# A helical minibinder against a DUF3168 domain-containing protein

The site on this DUF3168 domain-containing protein posed a problem of mixed chemistry. Its strands and glycine-rich loops displayed methionine, tryptophan and leucine beside charged groups and exposed backbone. A binder had to cover the nonpolar patches without stranding polar atoms away from both water and hydrogen-bond partners.

Target: MTKDKALHAWFSQFLPSYPTSNVPDDAVFPWLTYELITGSWESGEIPLTVNLWYYTESEAMPNAKAQEISDAIGMGGCMVAYDGGAMWIKRGSPWCQNIADESDKNIKRRYLNITVEYLSQN

Starting binder: REDFRRYLEELADEFLAELEELDPDVADEARPNIEALLDFFDANGPDPERFLRFFQKILRRFLEFARENQ

Computed backbone of the complex, before any changes:
Amino acid sequence: MTKDKALHAWFSQFLPSYPTSNVPDDAVFPWLTYELITGSWESGEIPLTVNLWYYTESEAMPNAKAQEISDAIGMGGCMVAYDGGAMWIKRGSPWCQNIADESDKNIKRRYLNITVEYLSQN
Amino acid sequence: REDFRRYLEELADEFLAELEELDPDVADEARPNIEALLDFFDANGPDPERFLRFFQKILRRFLEFARENQ
Repeated sequence: MTKDKALHAWFSQFLPSYPTSNVPDDAVFPWLTYELITGSWESGEIPLTVNLWYYTESEAMPNAKAQEISDAIGMGGCMVAYDGGAMWIKRGSPWCQNIADESDKNIKRRYLNITVEYLSQN
Repeated sequence: REDFRRYLEELADEFLAELEELDPDVADEARPNIEALLDFFDANGPDPERFLRFFQKILRRFLEFARENQ
């Protein structure tokens, strides 16, 4: 399993997950988007742009999912294996930001601050 | 490699003992992560020096959490 597939699989345990540029036209709320910031793949910690997208009147539902993901990462981070290495997934700071949609109050967006660090086999 | 693997276990044991004294809840969370890292090392044979640096970063992060919660 490649790095990209392992990361996708890890996020997919929480919600249907897509790269930010590739959300299907027929995607159904709620879903998760993620994007790796491009650069040296092996140069240390790589921040992710991670968002939860809900269509609901409830603030509690997206907050609960953010907490579920926080708990799965844990305070020191968690390890995910892939072919040729491992990735260390960590919570960043601030953990979660509520981003309001100006056009539709039922669109609930949560920006999660997550970083990854890779260990490649040699 | 067997000597290095023993060194990793000794390092982990000393580290977990320190965490346990600082904050047992942090130690309880760190233990499965450390076990998973050692299992990864055994199964995949990564470069020892790179693995050690990575391992120590993870240990340090748990120590930082334990110390910040004091």

All structures and outcomes here were computed predictions about the interface, not measurements.

The binder's second and third helices faced the site. Each candidate was made from and compared with the template, the best design up to that point. Mutations were always in the binder, and residues numbered above 70 belong to the target.

## Candidate 1

E29->R, I58->A and F62->E together ranked worse. In the template, E29 hydrogen-bonded to the target's M75 backbone, I58 lay against W88, and F62 covered G76. The candidate had no reliable placement. Less nonpolar cover was a plausible cause, though no single mutation could be blamed.

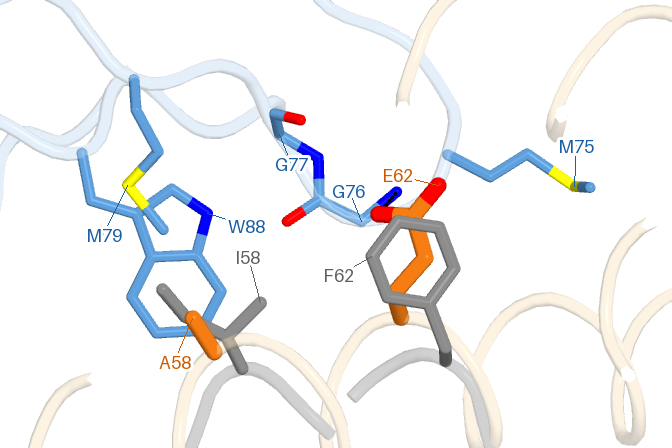
F62->E and I58->A near target G76, M79 and W88, with old side chains gray, new ones orange and target residues blue. Only one of the repeated predictions is pictured each time, with dashes for its possible hydrogen bonds; the discussion ignores those that don't recur across predictions.

## Candidate 2

N33->Q, F51->Q and F54->L left the ranking about level, so the template stayed. Q51 gave up target L119, while L54 kept M79, W88 and L119 but lost E117. The longer Q33 hydrogen-bonded to the M75 and G76 backbone. The binder shifted, bringing F40 onto M79, V80 and A81, and these gains may have offset the losses.

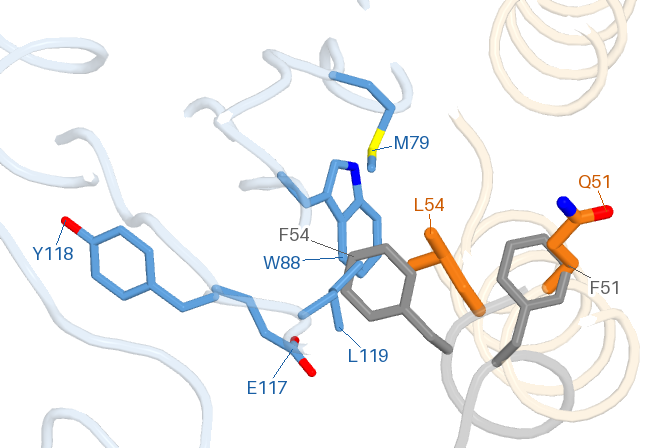
F54->L and F51->Q near target M79, W88 and L119.

## Candidate 3

The combination of E29->K, F51->I and F54->L was predicted to impair binding. It altered the residue bonded to target M75 and both third-helix rings resting on L119, and its placement was uncertain. Since L54 had been tolerated in candidate 2, its partners here seemed to matter.

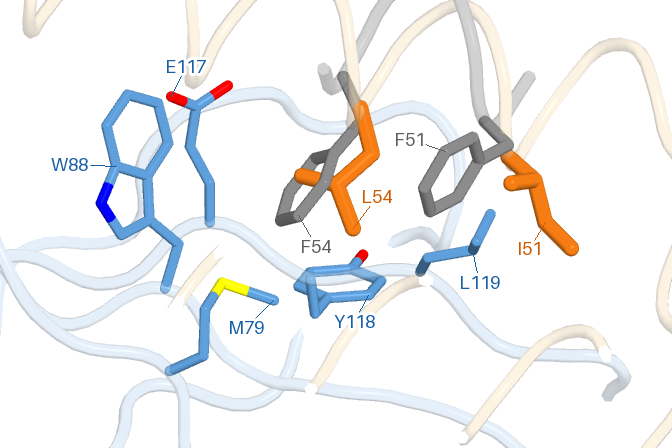
F54->L and F51->I beside target M79, W88 and L119.

## Candidate 4

K57->M alone was disfavored by the calculation. Lysine had laid its hydrocarbon stem against target W88 and formed a salt bridge with E117. Methionine could imitate the stem but not the charge, so the missing ion pair was the likely cost, although no dependable geometry emerged.

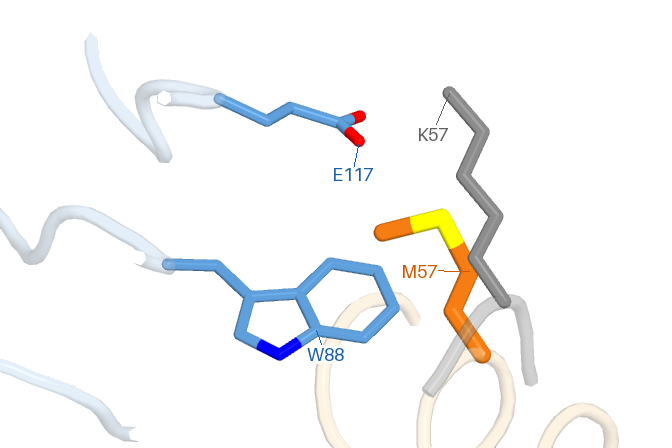
K57->M with target W88 and E117.

## Candidate 5

I58->Y ranked about the same and was not kept. Isoleucine had touched target W88 from the third helix. The modelled complex was too uncertain to show whether the larger ring did likewise.

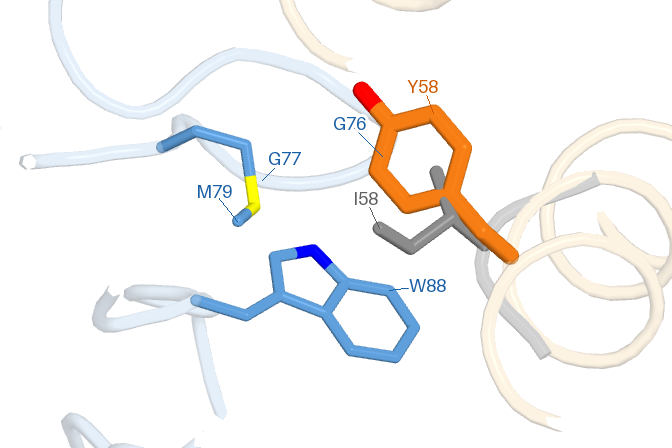
I58->Y near target G76, M79 and W88.

## Candidate 6

With V26->E, E29->P and R61->K, the binder was predicted to bind more weakly. V26 and E29 had met target M75, while R61 had reached W88 and the R91 backbone. No trustworthy arrangement resulted. A charge beside methionine, a helix-disrupting proline and the loss of arginine's guanidinium group were all possible causes.

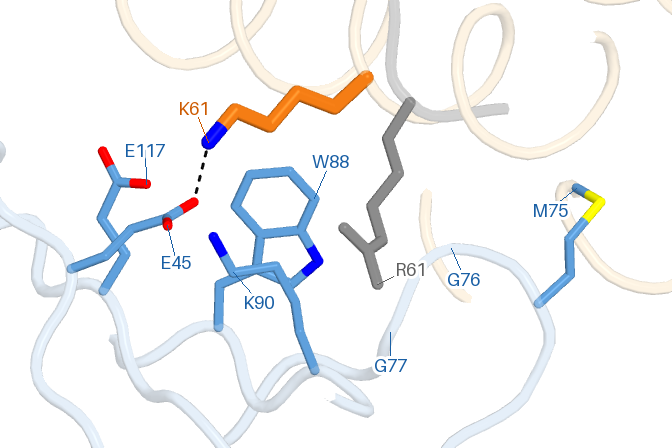
R61->K near target G76, W88 and K90.

## Candidate 7

D25->R, N44->D and I58->V ranked better and became the template. R25 only grazed target M75, which D25 had not steadily reached. D44 kept the backbone hydrogen bond to Q121, and the smaller V58 still met W88.

Elsewhere, N33 gained a hydrogen bond to the M79 backbone, A36 reached M79, and F40 reached Q121, while E29 left G74 and D47 left N122. Closer seating of the second helix may have helped, but the mutations could not be credited separately.

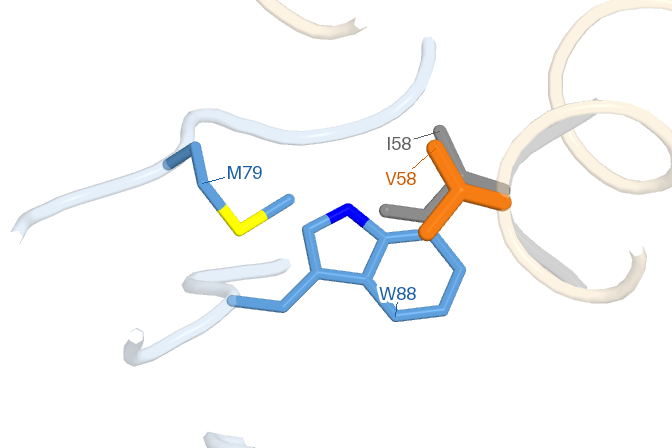
I58->V beside target M79 and W88.

## Candidate 8

D44->E, K57->E and R61->H were predicted to be severely damaging, and the complex was poorly defined. The original residues had engaged target Q121, E117 and the G76 and R91 backbone, respectively. Reversing the charge at 57 probably turned attraction to E117 into repulsion, consistent with candidate 4, though the other mutations may have contributed.

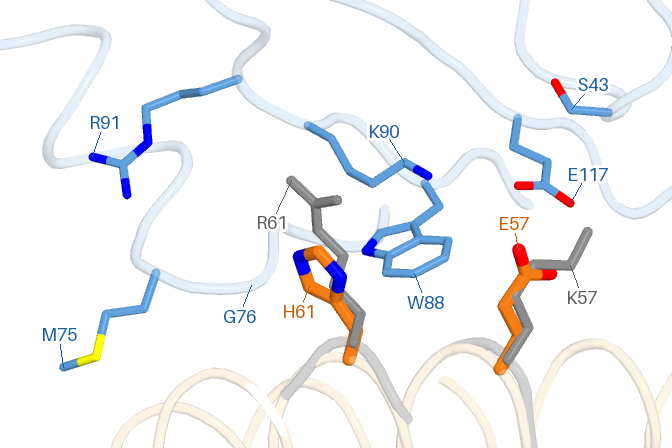
R61->H and K57->E near target W88, K90 and E117.

## Candidate 9

On its own, F54->V ranked far worse. The phenylalanine had spanned target M79, W88, E117 and L119 at the center of the site. No credible placement was found for the mutant. Valine, short and a poorer helix former, presumably could not fill a space that leucine had partly covered in candidate 2.

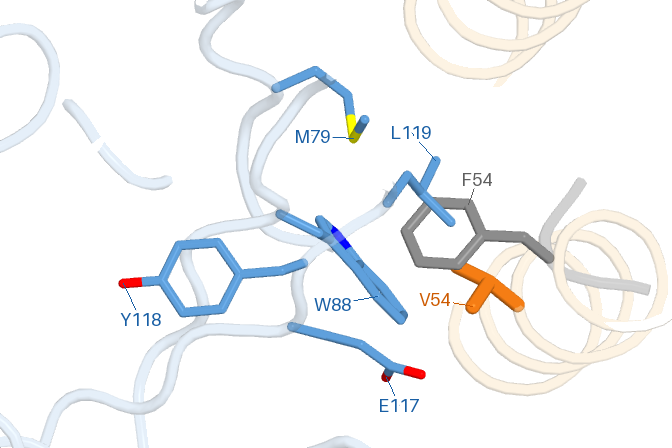
F54->V among target M79, W88, E117 and L119.

## Candidate 10

E29->W was predicted to be tolerated, with no real gain, and was not adopted. Tryptophan kept glutamate's hold on target M75, spread over A72, I73 and G74, and added a hydrogen bond to the G77 backbone. However, N33 lost its own bond to G77, and A43 its backbone bond to Q121, perhaps cancelling the benefit of the broader contact.

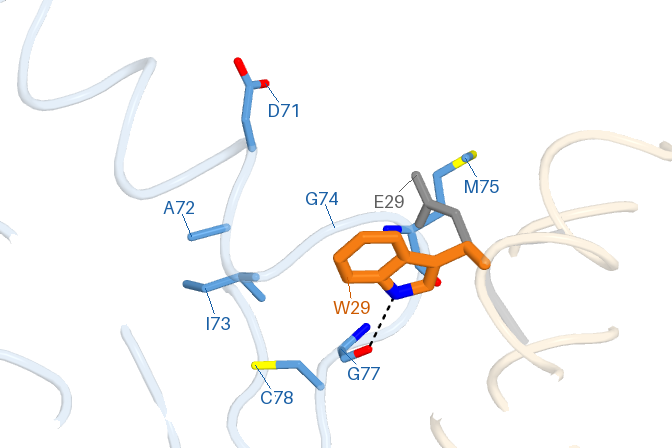
W29, from E29->W, along target A72, I73, G74 and M75.

## Candidate 11

The calculation disfavored D44->N, V58->N and F65->V as a set. N44 retained the backbone bond to target Q121, and V65 kept M75 but left G76. N58 still touched W88, putting a polar amide where hydrocarbon had been, possibly at a desolvation cost. A36 also lost M79, and F40 and A43 lost Q121. No mutation's share was isolated.

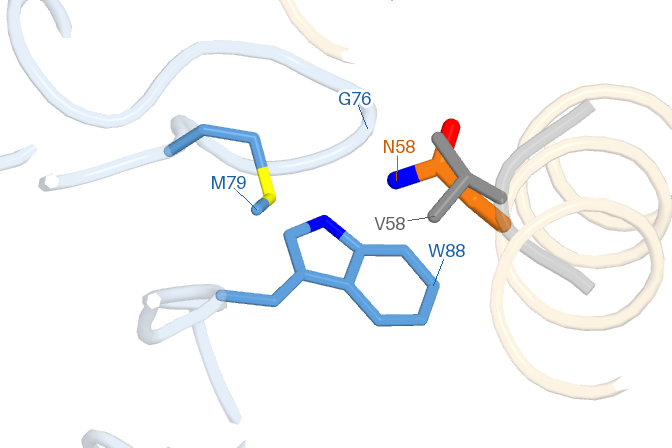
V58->N near target G76, M79 and W88.

## Candidate 12

N33->S made little difference to the ranking, and asparagine stayed. Its hydrogen bonds to the target's G77 and M79 backbone gave way to glancing contact from the shorter serine, while F40 and A43 lost Q121. The contacts did not explain why this cost so little.

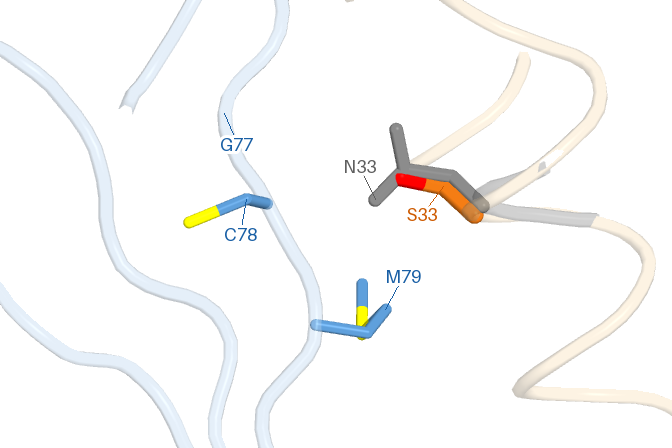
N33->S beside target G77, C78 and M79.

## Candidate 13

F62->H was predicted to improve binding and was carried forward. Both rings lay on target G76. E29 regained G74 and N33 settled against M79, while R61 lost its bond to the G76 backbone and F65 left that glycine. A smaller, more polar ring may have suited the exposed loop backbone, though no new hydrogen bond from histidine appeared.

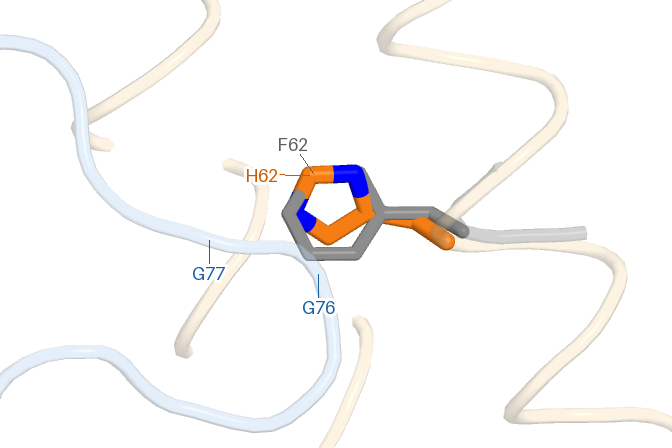
F62->H next to target G76 and G77.

## Candidate 14

L37->Q, R50->S and F65->Y ranked far below the template. L37 and F65 had covered target M79 and M75, and R50 had hydrogen-bonded to the S120 and N122 backbone. The new arrangement could not be trusted. Added polarity beside both methionines and serine's short reach were plausible, inseparable causes.

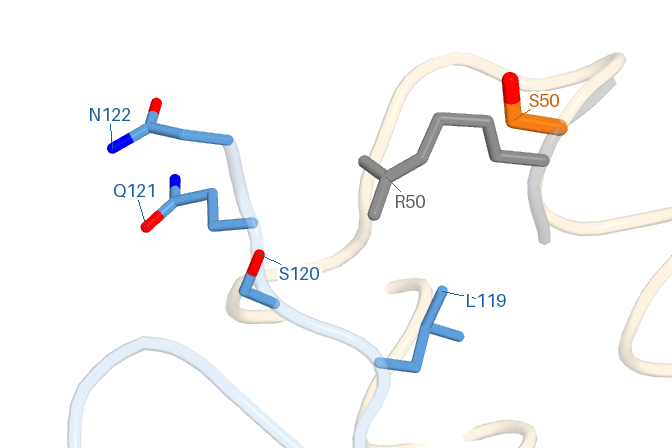
R50->S, overlaid on the earlier design's pose, near target S120, Q121 and N122.

## Candidate 15

R50->K with F54->Y was predicted to bind far more weakly. Yet K50 preserved the bonds to the target's S120 and N122 backbone and reached L119. Y54 kept phenylalanine's partners, added Y118 and hydrogen-bonded to the E117 backbone. These contacts did not account for the drop. Burying a hydroxyl may have been costly, but the lysine could not be excluded.

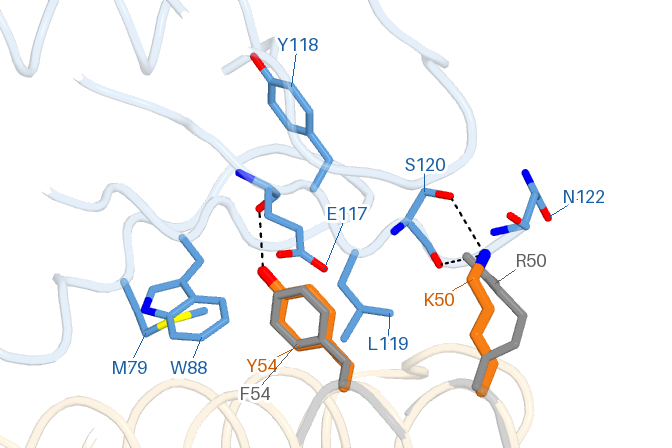
F54->Y and R50->K near target W88, E117, L119 and S120.

## Candidate 16

The calculation favored E14->R with A36->V, and both entered the template. Position 14, in the first helix, had no lasting target contact before or after. Valine at 36 kept alanine's contact with target M79 and extended to A81, while F40 lost A86. Better filling of this nonpolar patch was the simplest reading, though the charge reversal could have acted indirectly.

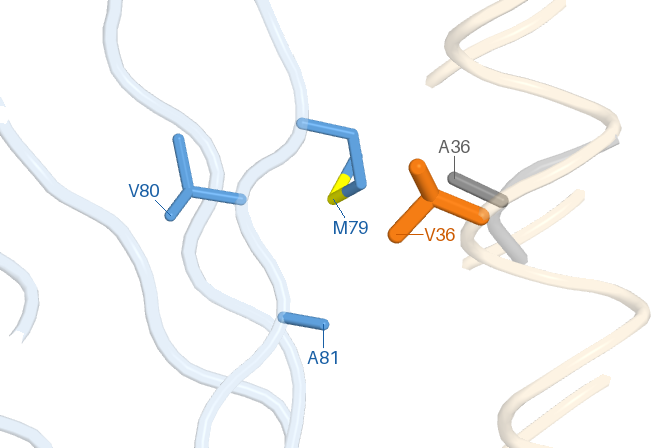
A36->V against target M79, V80 and A81.

## Candidate 17

F65->V alone was predicted to be advantageous and was kept. Valine met target M75 as phenylalanine had. E29 gained a hydrogen bond to the G76 backbone, while R61 withdrew from G76, R91 and the like-charged K90. Less bulk may have let the loop fit more comfortably. Candidate 11's setback with this same mutation therefore probably reflected its companions or its earlier template.

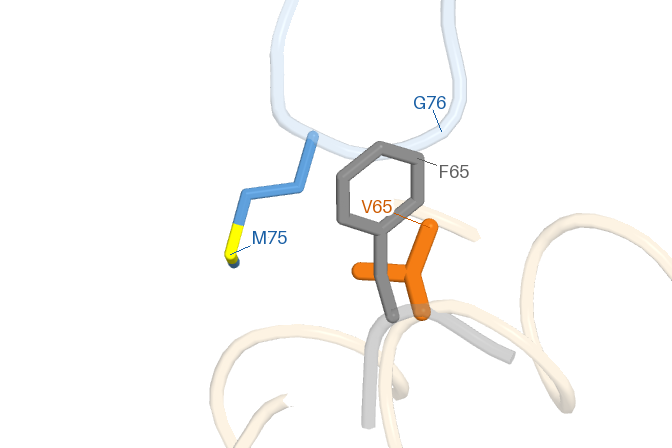
F65->V beside target M75 and G76.

## What the target wanted from a binder

Candidate 17 was the overall best, ranking far above the start with a confidently predicted interface. It carried E14->R, D25->R, A36->V, N44->D, I58->V, F62->H and F65->V.

Final binder: REDFRRYLEELADRFLAELEELDPRVADEARPNIEVLLDFFDADGPDPERFLRFFQKVLRRHLEVARENQ

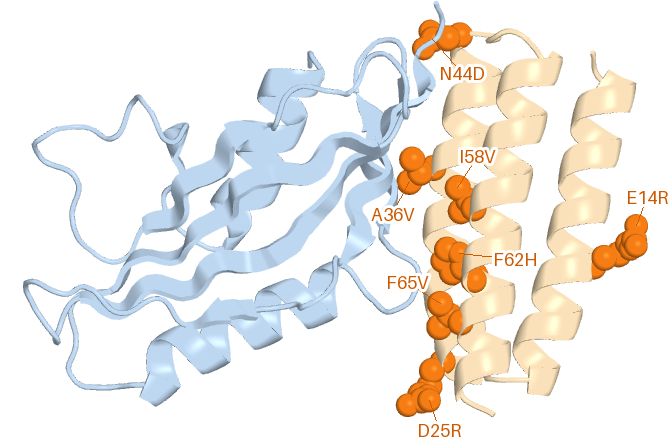
The final complex, with the target pale blue, the binder pale orange and side chains differing from the start as orange spheres.

The predictions favored a nonpolar center over target M79, W88 and L119, built around binder F54 and supported by V36, L37, F40, F51 and V58. Beside it, they favored a positive charge at 57 to pair with target E117.

At the target's glycine-rich loop, they favored moderate size, with histidine at 62 on G76 and valine at 65 on M75. Binder E29 and N33 bonded to the target backbone along this stretch, though tryptophan at 29 and serine at 33 were tolerated. At the other end, R50 and D44 made backbone hydrogen bonds with target S120 and Q121.

The clearest things to avoid were shrinking 54 to valine and removing the charge at 57. Polar replacements at 37, 54 and 58 were suspect, but only from combined mutations. Extra contacts alone did not ensure tighter predicted binding.